# A nanobody at the tryptophan face of a MAM domain

A tryptophan on a β-strand is the landmark of this site, with a second tryptophan, a pair of acidic residues and several loops around it. The target is a MAM domain-containing protein from Onchocercidae, possibly just one domain of it, and the binder is a 116-residue nanobody. Nothing here has been assayed, and all structures and effects on binding are model predictions.

Target sequence: MEEEKYEERRATLSFSYWRSNNISKLDVCIAQQNAFICTYTAPDIVGNELRWIKQKITLSNNLLTPFKIVFRARNIHTPSDIVAVDEIEYSNYPPKAFSSSVCFI

Starting nanobody: QVQLQESGGGLVQPGGSLRLSCAASGDISKFPALGWYRQSPGKQRELVATILGKDHAVHVYSVKGRFTISRENAKNAWYLQMNSLKPEDTGVYYCHALTSGKRDSWGQGTQVTVSS

Predicted complex (target, then binder):
């Protein structure tokens, strides 16, 4: 019971992403107290189908200290190297939806 | 190779509107990305707006709420509606497509000038 309530206070980050290829990479990172730690990297695309993927991750960092969530695109060299992120929602407890558009090309 | 041709550029006063069109020589319905880029004087070419996949439009922050990208598969065309134009929007606007073979296609550009 207490662990369930404790886990319900964990922050979650929901977002949609779209990538044009496996050369470009998408990381989700936390910048906090001079630390920069990437906790998620989008997996390689399987097959040739390019689509928007909805992803939800749990933030396990200390959330009582100010922090920034950073969506980082790597290996963007040409206009064909596209990484886009959208529908970003942050929820601490209970879930609240905030939508925004972020595009790194 | 798909060929792209822009139209609809011109001279307009601040606060005015223009609609850019990109006509493609072939079927665009399965292109992974359709976009508009611009190059302002003294700057590198930059993204303005793109449709990723079937109908997911993304606009850069500086144009959000003023510009709208749209597509018309039946005409092999996509558009950029530009409202509330500012002098900072001046530049050459290029349409772009990532084709089904994941190759870039670019138009030759159309000039947009926002000036009093």
């Amino acid at each position: 019971m207490e662990e369930e309530k404790y886990e319900e206070r964990r922050a979650t980050l929901s977002f949609s992403y779209w990538r044009s290829n496996n050369i470009s990479k998408l990381d989700v990172c936390i910048a906090q107290q001079n630390a920069f730690i990437c906790t998620y990297t989008a997996p390689d695309i399987v097959g040739n189908e390019l689509r928007w993927i909805k992803q939800k991750i749990t933030l396990s960092n200390n959330l009582l200290t100010p922090f920034k969530i950073v969506f980082r695109a790597r290996n963007i060299h040409t206009p064909s190297d596209i990484v886009a992120v959208d529908e970003i929602e942050y929820s601490n407890y209970p879930p609240k939806a905030f939508s925004s558009s972020v595009c790194f090309i | 190779q798909v060929q792209l041709q822009e139209s609809g550029g011109g001279l307009v006063q601040p606060g005015g509107s223009l609609r850019l069109s990109c006509a493609a020589s072939g079927d665009i319905s399965k292109f992974p990305a359709l976009g508009w880029y611009r190059q302002s004087p003294g700057k590198q070419r930059e993204l303005v707006a793109t449709i990723l996949g079937k109908d997911h439009a993304v606009h850069v922050y500086s144009v959000k709420g003023r510009f709208t990208i749209s597509r018309e598969n039946a005409k092999n065309a996509w558009y950029l509606q530009m409202n509330s134009l500012k002098p900072e929007d001046t530049g050459v606007y290029y349409c772009h497509a990532l084709t089904s073979g994941k190759r870039d296609s670019w138009g030759q550009g159309t000039q947009v000038t926002v000036s009093s």

Numbering runs sequentially along each chain, without an antibody scheme. At the outset, the binder's CDR2 lies against that landmark, target Trp52, while CDR1 meets target Trp18 and Leu50, and CDR3 reaches target Leu50 and Ser80. Each round alters the best design so far, called the reference, and is compared with it. All substitutions are in the binder.

## The acidic pair and the CDR1 contact

Round 1 makes His56→Arg in CDR2, and the score is essentially unchanged, so the reference stands. Histidine hydrogen-bonds to target Trp52 and Asp86. Arginine stays against Trp52 but replaces those bonds with salt bridges to target Asp86 and Glu87, apparently an even trade.

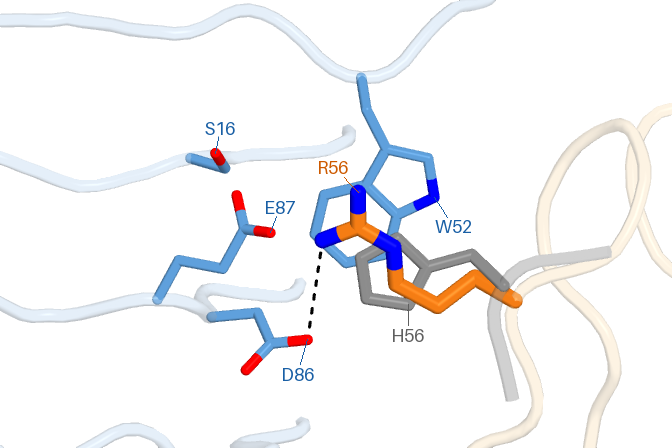
His56→Arg near target Trp52, Asp86 and Glu87, with the old side chain gray, the new one orange and target residues blue. Each close-up shows one of several predicted models, with close polar atoms joined by dashes; the text counts only contacts that most of the models share.

In round 2, Pro32→Ala in CDR1 gives a better predicted binder, which becomes the reference. Proline touches target Trp18 and Leu50, whereas alanine keeps only Trp18. A lost contact does not explain a gain, though removing the proline ring may let the loop settle more comfortably.

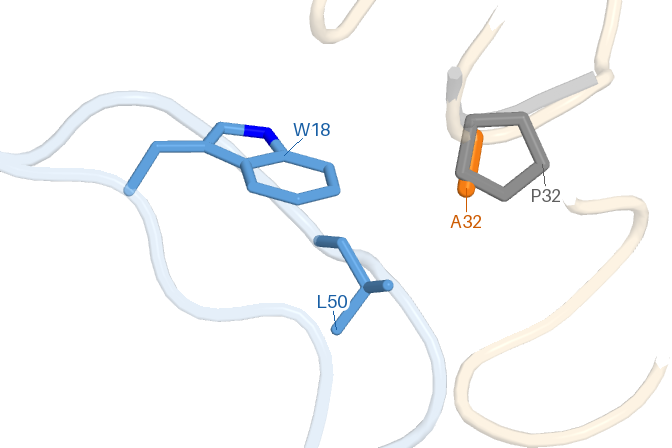
Pro32→Ala beside target Trp18 and Leu50.

Round 3 pairs Ala32→Val with Asp104→Thr in CDR3 and is inferior by the score. Valine regains target Leu50, but threonine merely rests against target Ser80, where aspartate makes a hydrogen bond. The backbone hydrogen bond from binder Leu52 to target Trp52 also disappears. Either substitution could be responsible, and neither is kept.

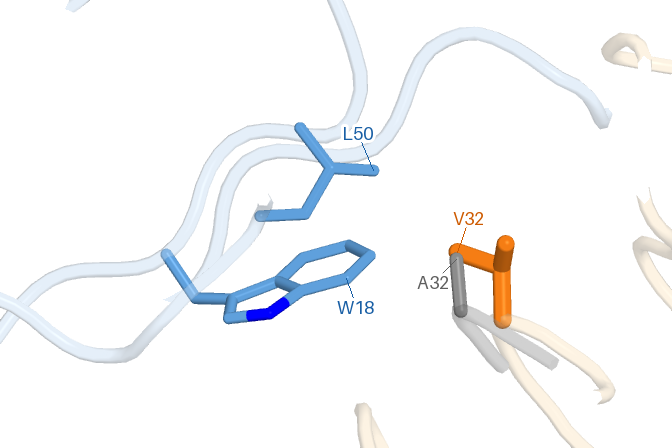
Ala32→Val with target Trp18 and Leu50.

## CDR2 against the two tryptophans

Leu52→Met, in round 4, yields a poorer predicted binder. This CDR2 leucine nestles among target Trp18, Trp52 and Ile82. Methionine retains both tryptophans but exchanges Ile82 for Ala84 and loses the backbone bond to Trp52. The flexible, unbranched chain seems to fit this hydrophobic patch less well.

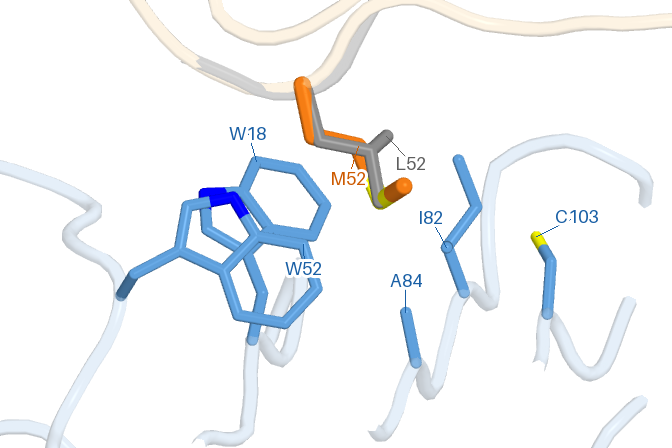
Leu52→Met among target Trp18, Trp52, Ile82 and Ala84.

Round 5 returns to His56→Arg, now with Ala32 present, and again the score is about level. Salt bridges to target Asp86 and Glu87 replace histidine's hydrogen bonds, and binder Tyr37, in the framework, gains a hydrogen bond to the backbone of target Pro79. These bring no net advantage, and histidine stays.

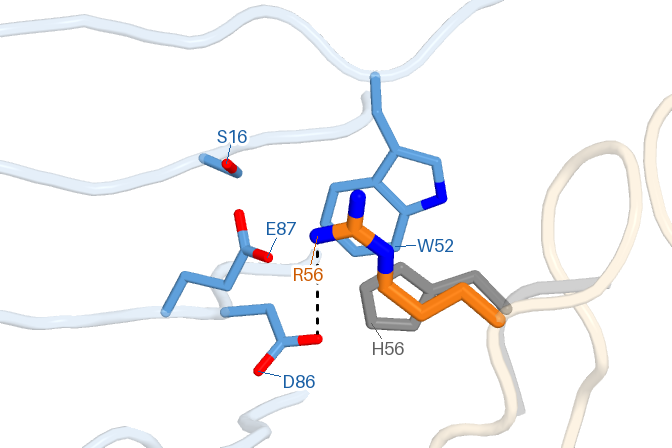
His56→Arg facing target Trp52, Asp86 and Glu87.

With Leu52→Val, round 6 is far inferior by the score. Valine preserves both tryptophan contacts and the backbone bond but falls short of target Ile82, and a new contact between binder His96 and target Pro79 does not compensate. Methionine also misses Ile82, which suggests that leucine's value lies in meeting all three hydrophobic residues at once.

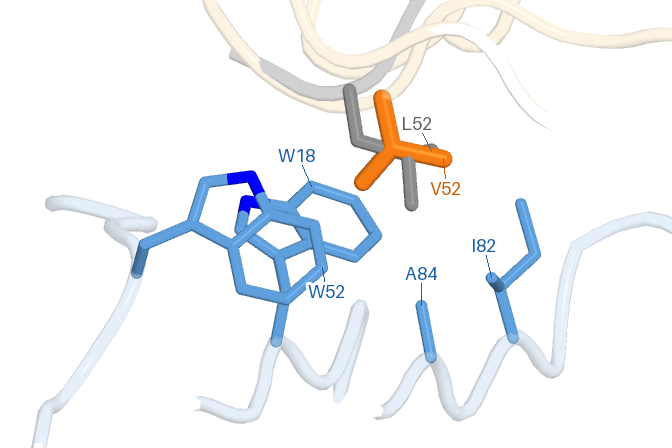
Leu52→Val with target Trp18, Trp52, Ile82 and Ala84.

## CDR3 and the target's loops

Round 7 trims CDR3 with Leu98→Ala, producing a poorer predicted binder. Alanine still touches target Ser80, as leucine does, and binder Arg103 and Asp104 gain hydrogen bonds to that serine involving backbone atoms. In CDR2, however, Leu52 loses its backbone bond and His56 no longer nestles against target Asp86. Leucine's bulk may help seat the wider interface.

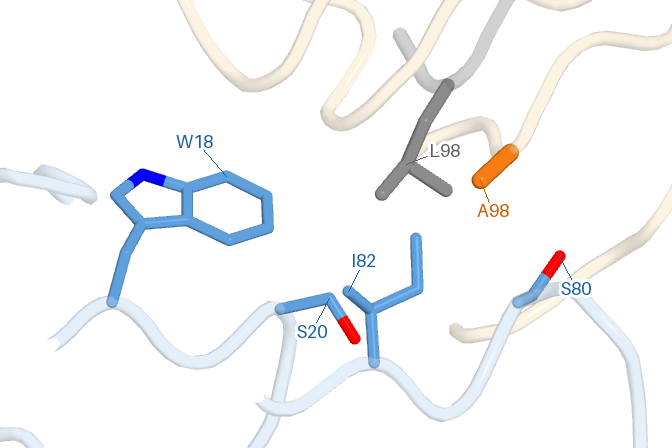
Leu98→Ala near target Trp18, Ser80 and Ile82.

Round 8 combines His56→Arg with Ser100→Asn and Lys102→Arg in CDR3. The result is superior by the score, and all three enter the reference. Arg56 forms its familiar salt bridges. Asn100, replacing a serine with no stable contact, lies against target Glu49 and hydrogen-bonds to the backbone of target Leu50. Position 102 leaves target Ile23 to lean on Leu50 and bond to the backbone of target Gly47.

Elsewhere, binder Ala33 takes over target Trp18 from Ala32, and Tyr37 gains its bond to target Pro79. Because Arg56 alone is neutral, the gain plausibly involves CDR3's new hold on this loop, though no single substitution can be credited.

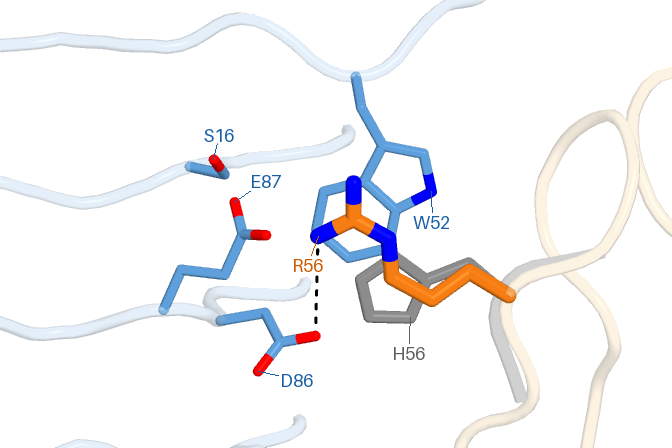
His56→Arg alongside target Trp52, Asp86 and Glu87.

Gly53→Lys in CDR2 and Asn100→Tyr together make round 9 a much poorer predicted binder. Lys53 adds a backbone hydrogen bond to target Trp18, which glycine only grazes, but neighboring Leu52 loses its bond to target Trp52. Tyr100 scarcely reaches target Glu49 and gives up the bond to Leu50, while CDR1's contacts rearrange. Either enlarged side chain may disturb its loop.

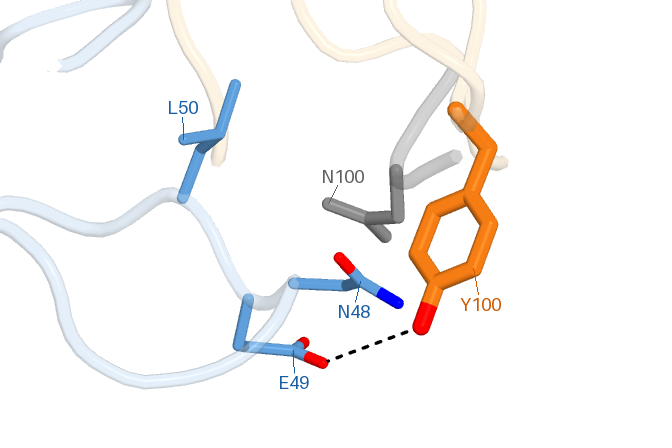
Asn100→Tyr beside target Asn48, Glu49 and Leu50.

## The flanks of target Trp52 and Ser80

Round 10 introduces Val58→Phe in CDR2 and Asp104→Glu, giving a better predicted binder that is adopted as the reference. Valine sits against target Cys103, whereas phenylalanine lies on target Trp52, a natural partner for an aromatic ring. Glutamate maintains aspartate's hydrogen bond to target Ser80. The ring contact is an attractive explanation, but the two substitutions are not separated. Binder Asn100 loses its bond to target Leu50, so that bond appears dispensable.

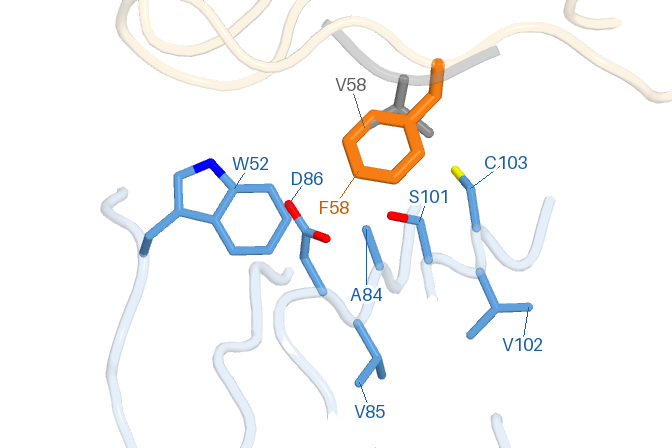
Val58→Phe near target Trp52, Ala84, Asp86 and Cys103.

In round 11, Arg56→Lys, Phe58→Arg and Arg102→Pro leave the design far inferior by the score. The model cannot place it reliably, so its contacts are unknown. The substitutions shorten the side chain bridging target Asp86 and Glu87, put a charge where a ring meets target Trp52, and remove the arginine that engages target Ile45, Gly47 and Leu50. Any of these could matter.

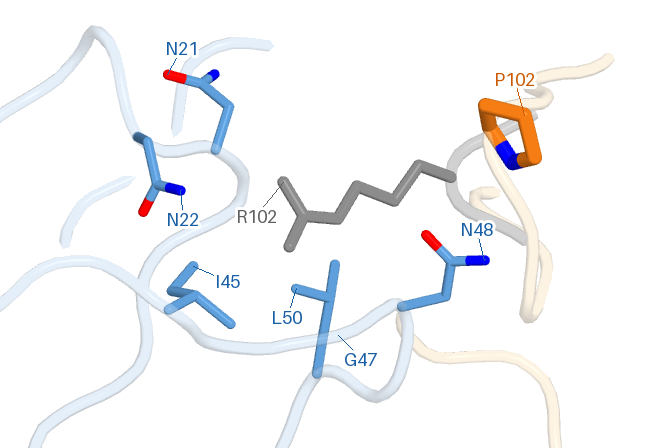
Arg102→Pro, with the variant laid onto the earlier design's pose, near target Ile45, Gly47 and Leu50.

## The hydrophobic patch around target Ile82

Round 12 brings Leu52→Tyr and Phe58→Trp, and the variant is a much poorer predicted binder. Tyr52 touches both target tryptophans and Ala84 but loses Ile82 and the backbone bond, while Trp58 finds no lasting partner in place of phenylalanine's contact with target Trp52. The nanobody moves on the target, and CDR3 loses its Leu98 contact with target Leu50 and its Arg102 bond to target Gly47. The larger rings may not fit the original arrangement.

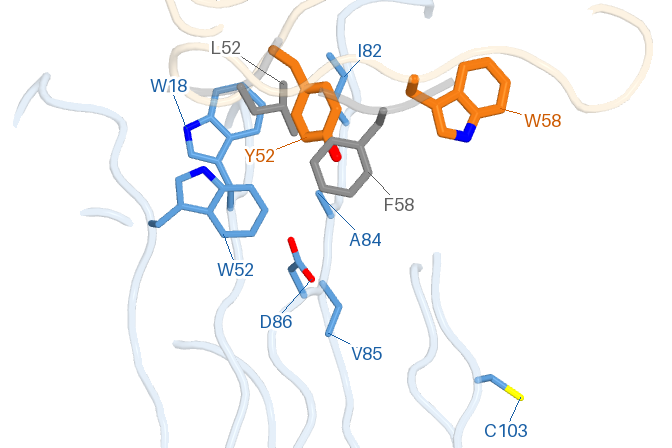
Leu52→Tyr and Phe58→Trp with target Trp18, Trp52, Ile82 and Ala84.

Thr50→Trp in CDR2 makes round 13 inferior by the score. Threonine only brushes target Ile82, whereas tryptophan covers it and reaches target Cys103 and Ile105. Yet CDR1's contacts rearrange and binder Tyr37 loses its bond to target Pro79. The added hydrophobic surface appears to come at the expense of the fit elsewhere.

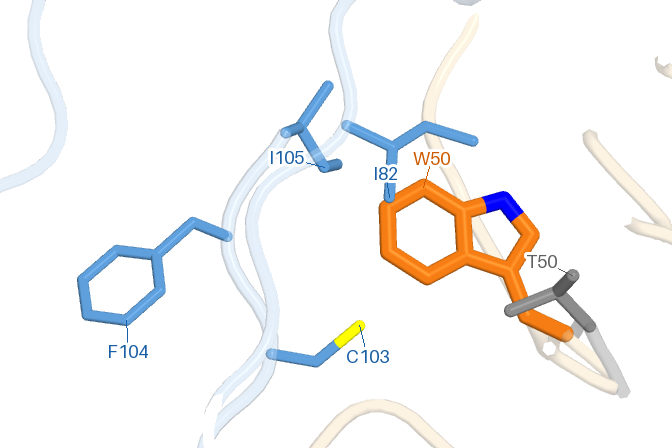
Thr50→Trp next to target Ile82, Cys103 and Ile105.

For round 14, Leu52→Glu and Arg56→Ile give a far poorer predicted binder, with no dependable binding geometry. In the reference's arrangement, a carboxylate would lie among target Trp18, Trp52 and Ile82, and a hydrocarbon would face target Asp86 and Glu87. Both are chemical mismatches, although their shares of the loss are unknown.

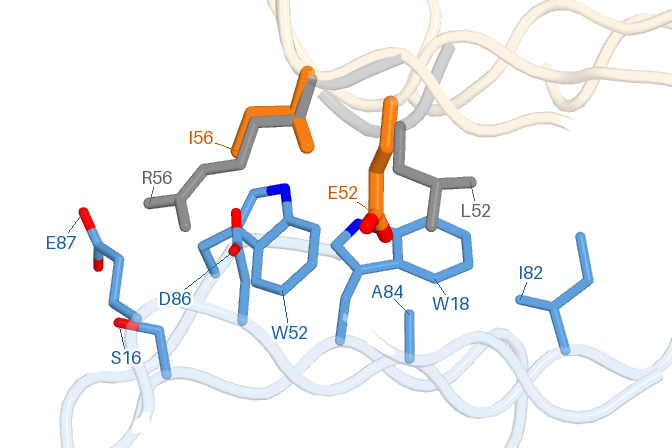
Leu52→Glu and Arg56→Ile, laid onto the earlier design's pose, with target Trp18, Trp52, Ile82, Asp86 and Glu87.

Round 15 tests Leu52→Tyr alone, which is far inferior by the score. No trustworthy placement emerges, so the new contacts cannot be read. Tyrosine is thus enough for a large loss without Trp58, probably because its rigid ring cannot reproduce leucine's fit among target Trp18, Trp52 and Ile82.

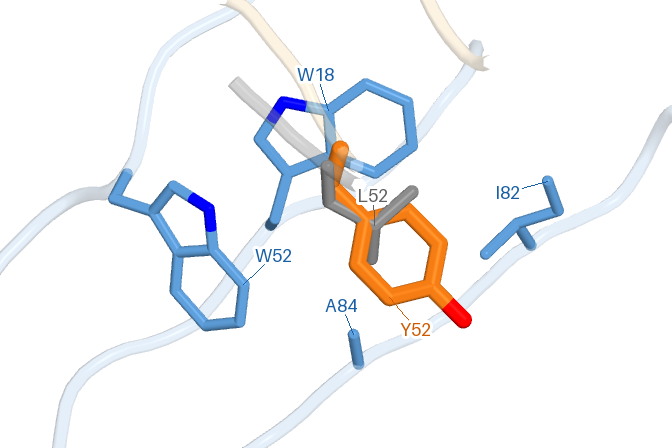
Leu52→Tyr amid target Trp18, Trp52, Ile82 and Ala84.

Thr50→Lys, Leu52→Lys and Leu98→Trp make up round 16, a much poorer predicted binder whose position on the target is unresolved. Two positive charges would approach hydrophobic target Ile82, and a bulky ring would replace the leucine that now touches target Trp18 and Leu50. Losing binder Leu52 may suffice, judging from earlier rounds, but is not isolated here.

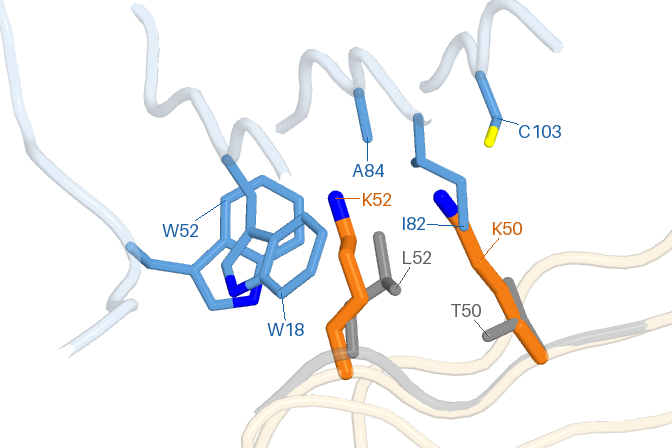
Leu52→Lys and Thr50→Lys, laid onto the earlier design's pose, near target Trp18, Trp52 and Ile82.

## The edge at target Asp86 and Glu87

Round 17 makes Arg56→Gly and is far inferior by the score. Glycine forfeits the salt bridges to target Asp86 and Glu87 and hardly meets target Trp52. The nanobody is displaced, and binder Tyr37 loses its bond to target Pro79. Since histidine and arginine perform alike, the position seems to need a substantial side chain that can both lie against the tryptophan and engage Asp86.

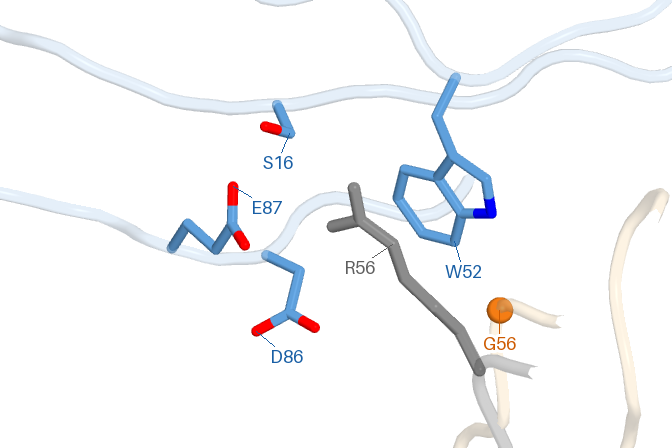
Arg56→Gly beside target Trp52, Asp86 and Glu87.

## What the target asks of a binder

The best design is that of round 10, carrying Pro32→Ala, His56→Arg, Val58→Phe, Ser100→Asn, Lys102→Arg and Asp104→Glu. It is a far better predicted binder than the starting nanobody, and its interface is modelled with confidence.

Final nanobody: QVQLQESGGGLVQPGGSLRLSCAASGDISKFAALGWYRQSPGKQRELVATILGKDRAFHVYSVKGRFTISRENAKNAWYLQMNSLKPEDTGVYYCHALTNGRRESWGQGTQVTVSS

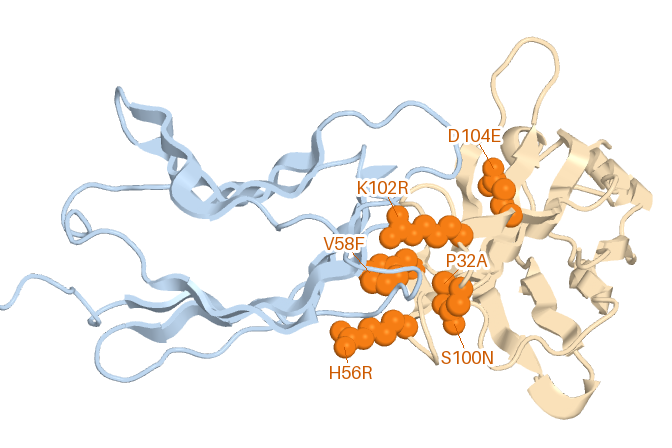
The whole final complex, with the target pale blue, the binder pale orange and side chains that differ from the start as orange spheres.

The predictions favor a hydrophobic center with polar anchors around it. Binder position 52 calls for leucine, which spans target Trp18, Trp52 and Ile82 while its backbone bonds to Trp52. Position 56 suits arginine or histidine, lying on that tryptophan and engaging the acidic edge. Phenylalanine at 58 adds another contact with it, though the evidence comes from a paired substitution.

Around this center, the predictions favor alanine at binder position 32, with Ala33 beside it, and leucine at 98, together covering target Trp18 and Leu50. The best design also uses Arg102 on the loop from target Ile45 to Leu50, an acidic residue at 104 for target Ser80, and Tyr37 for the backbone of target Pro79, although none of these is tested alone.

They disfavor shorter, unbranched or aromatic replacements for binder Leu52, and probably charged ones, as well as glycine at 56, alanine at 98 and tryptophan at 50. Above all, they argue against buying new contacts at the cost of the existing fit around the two tryptophans.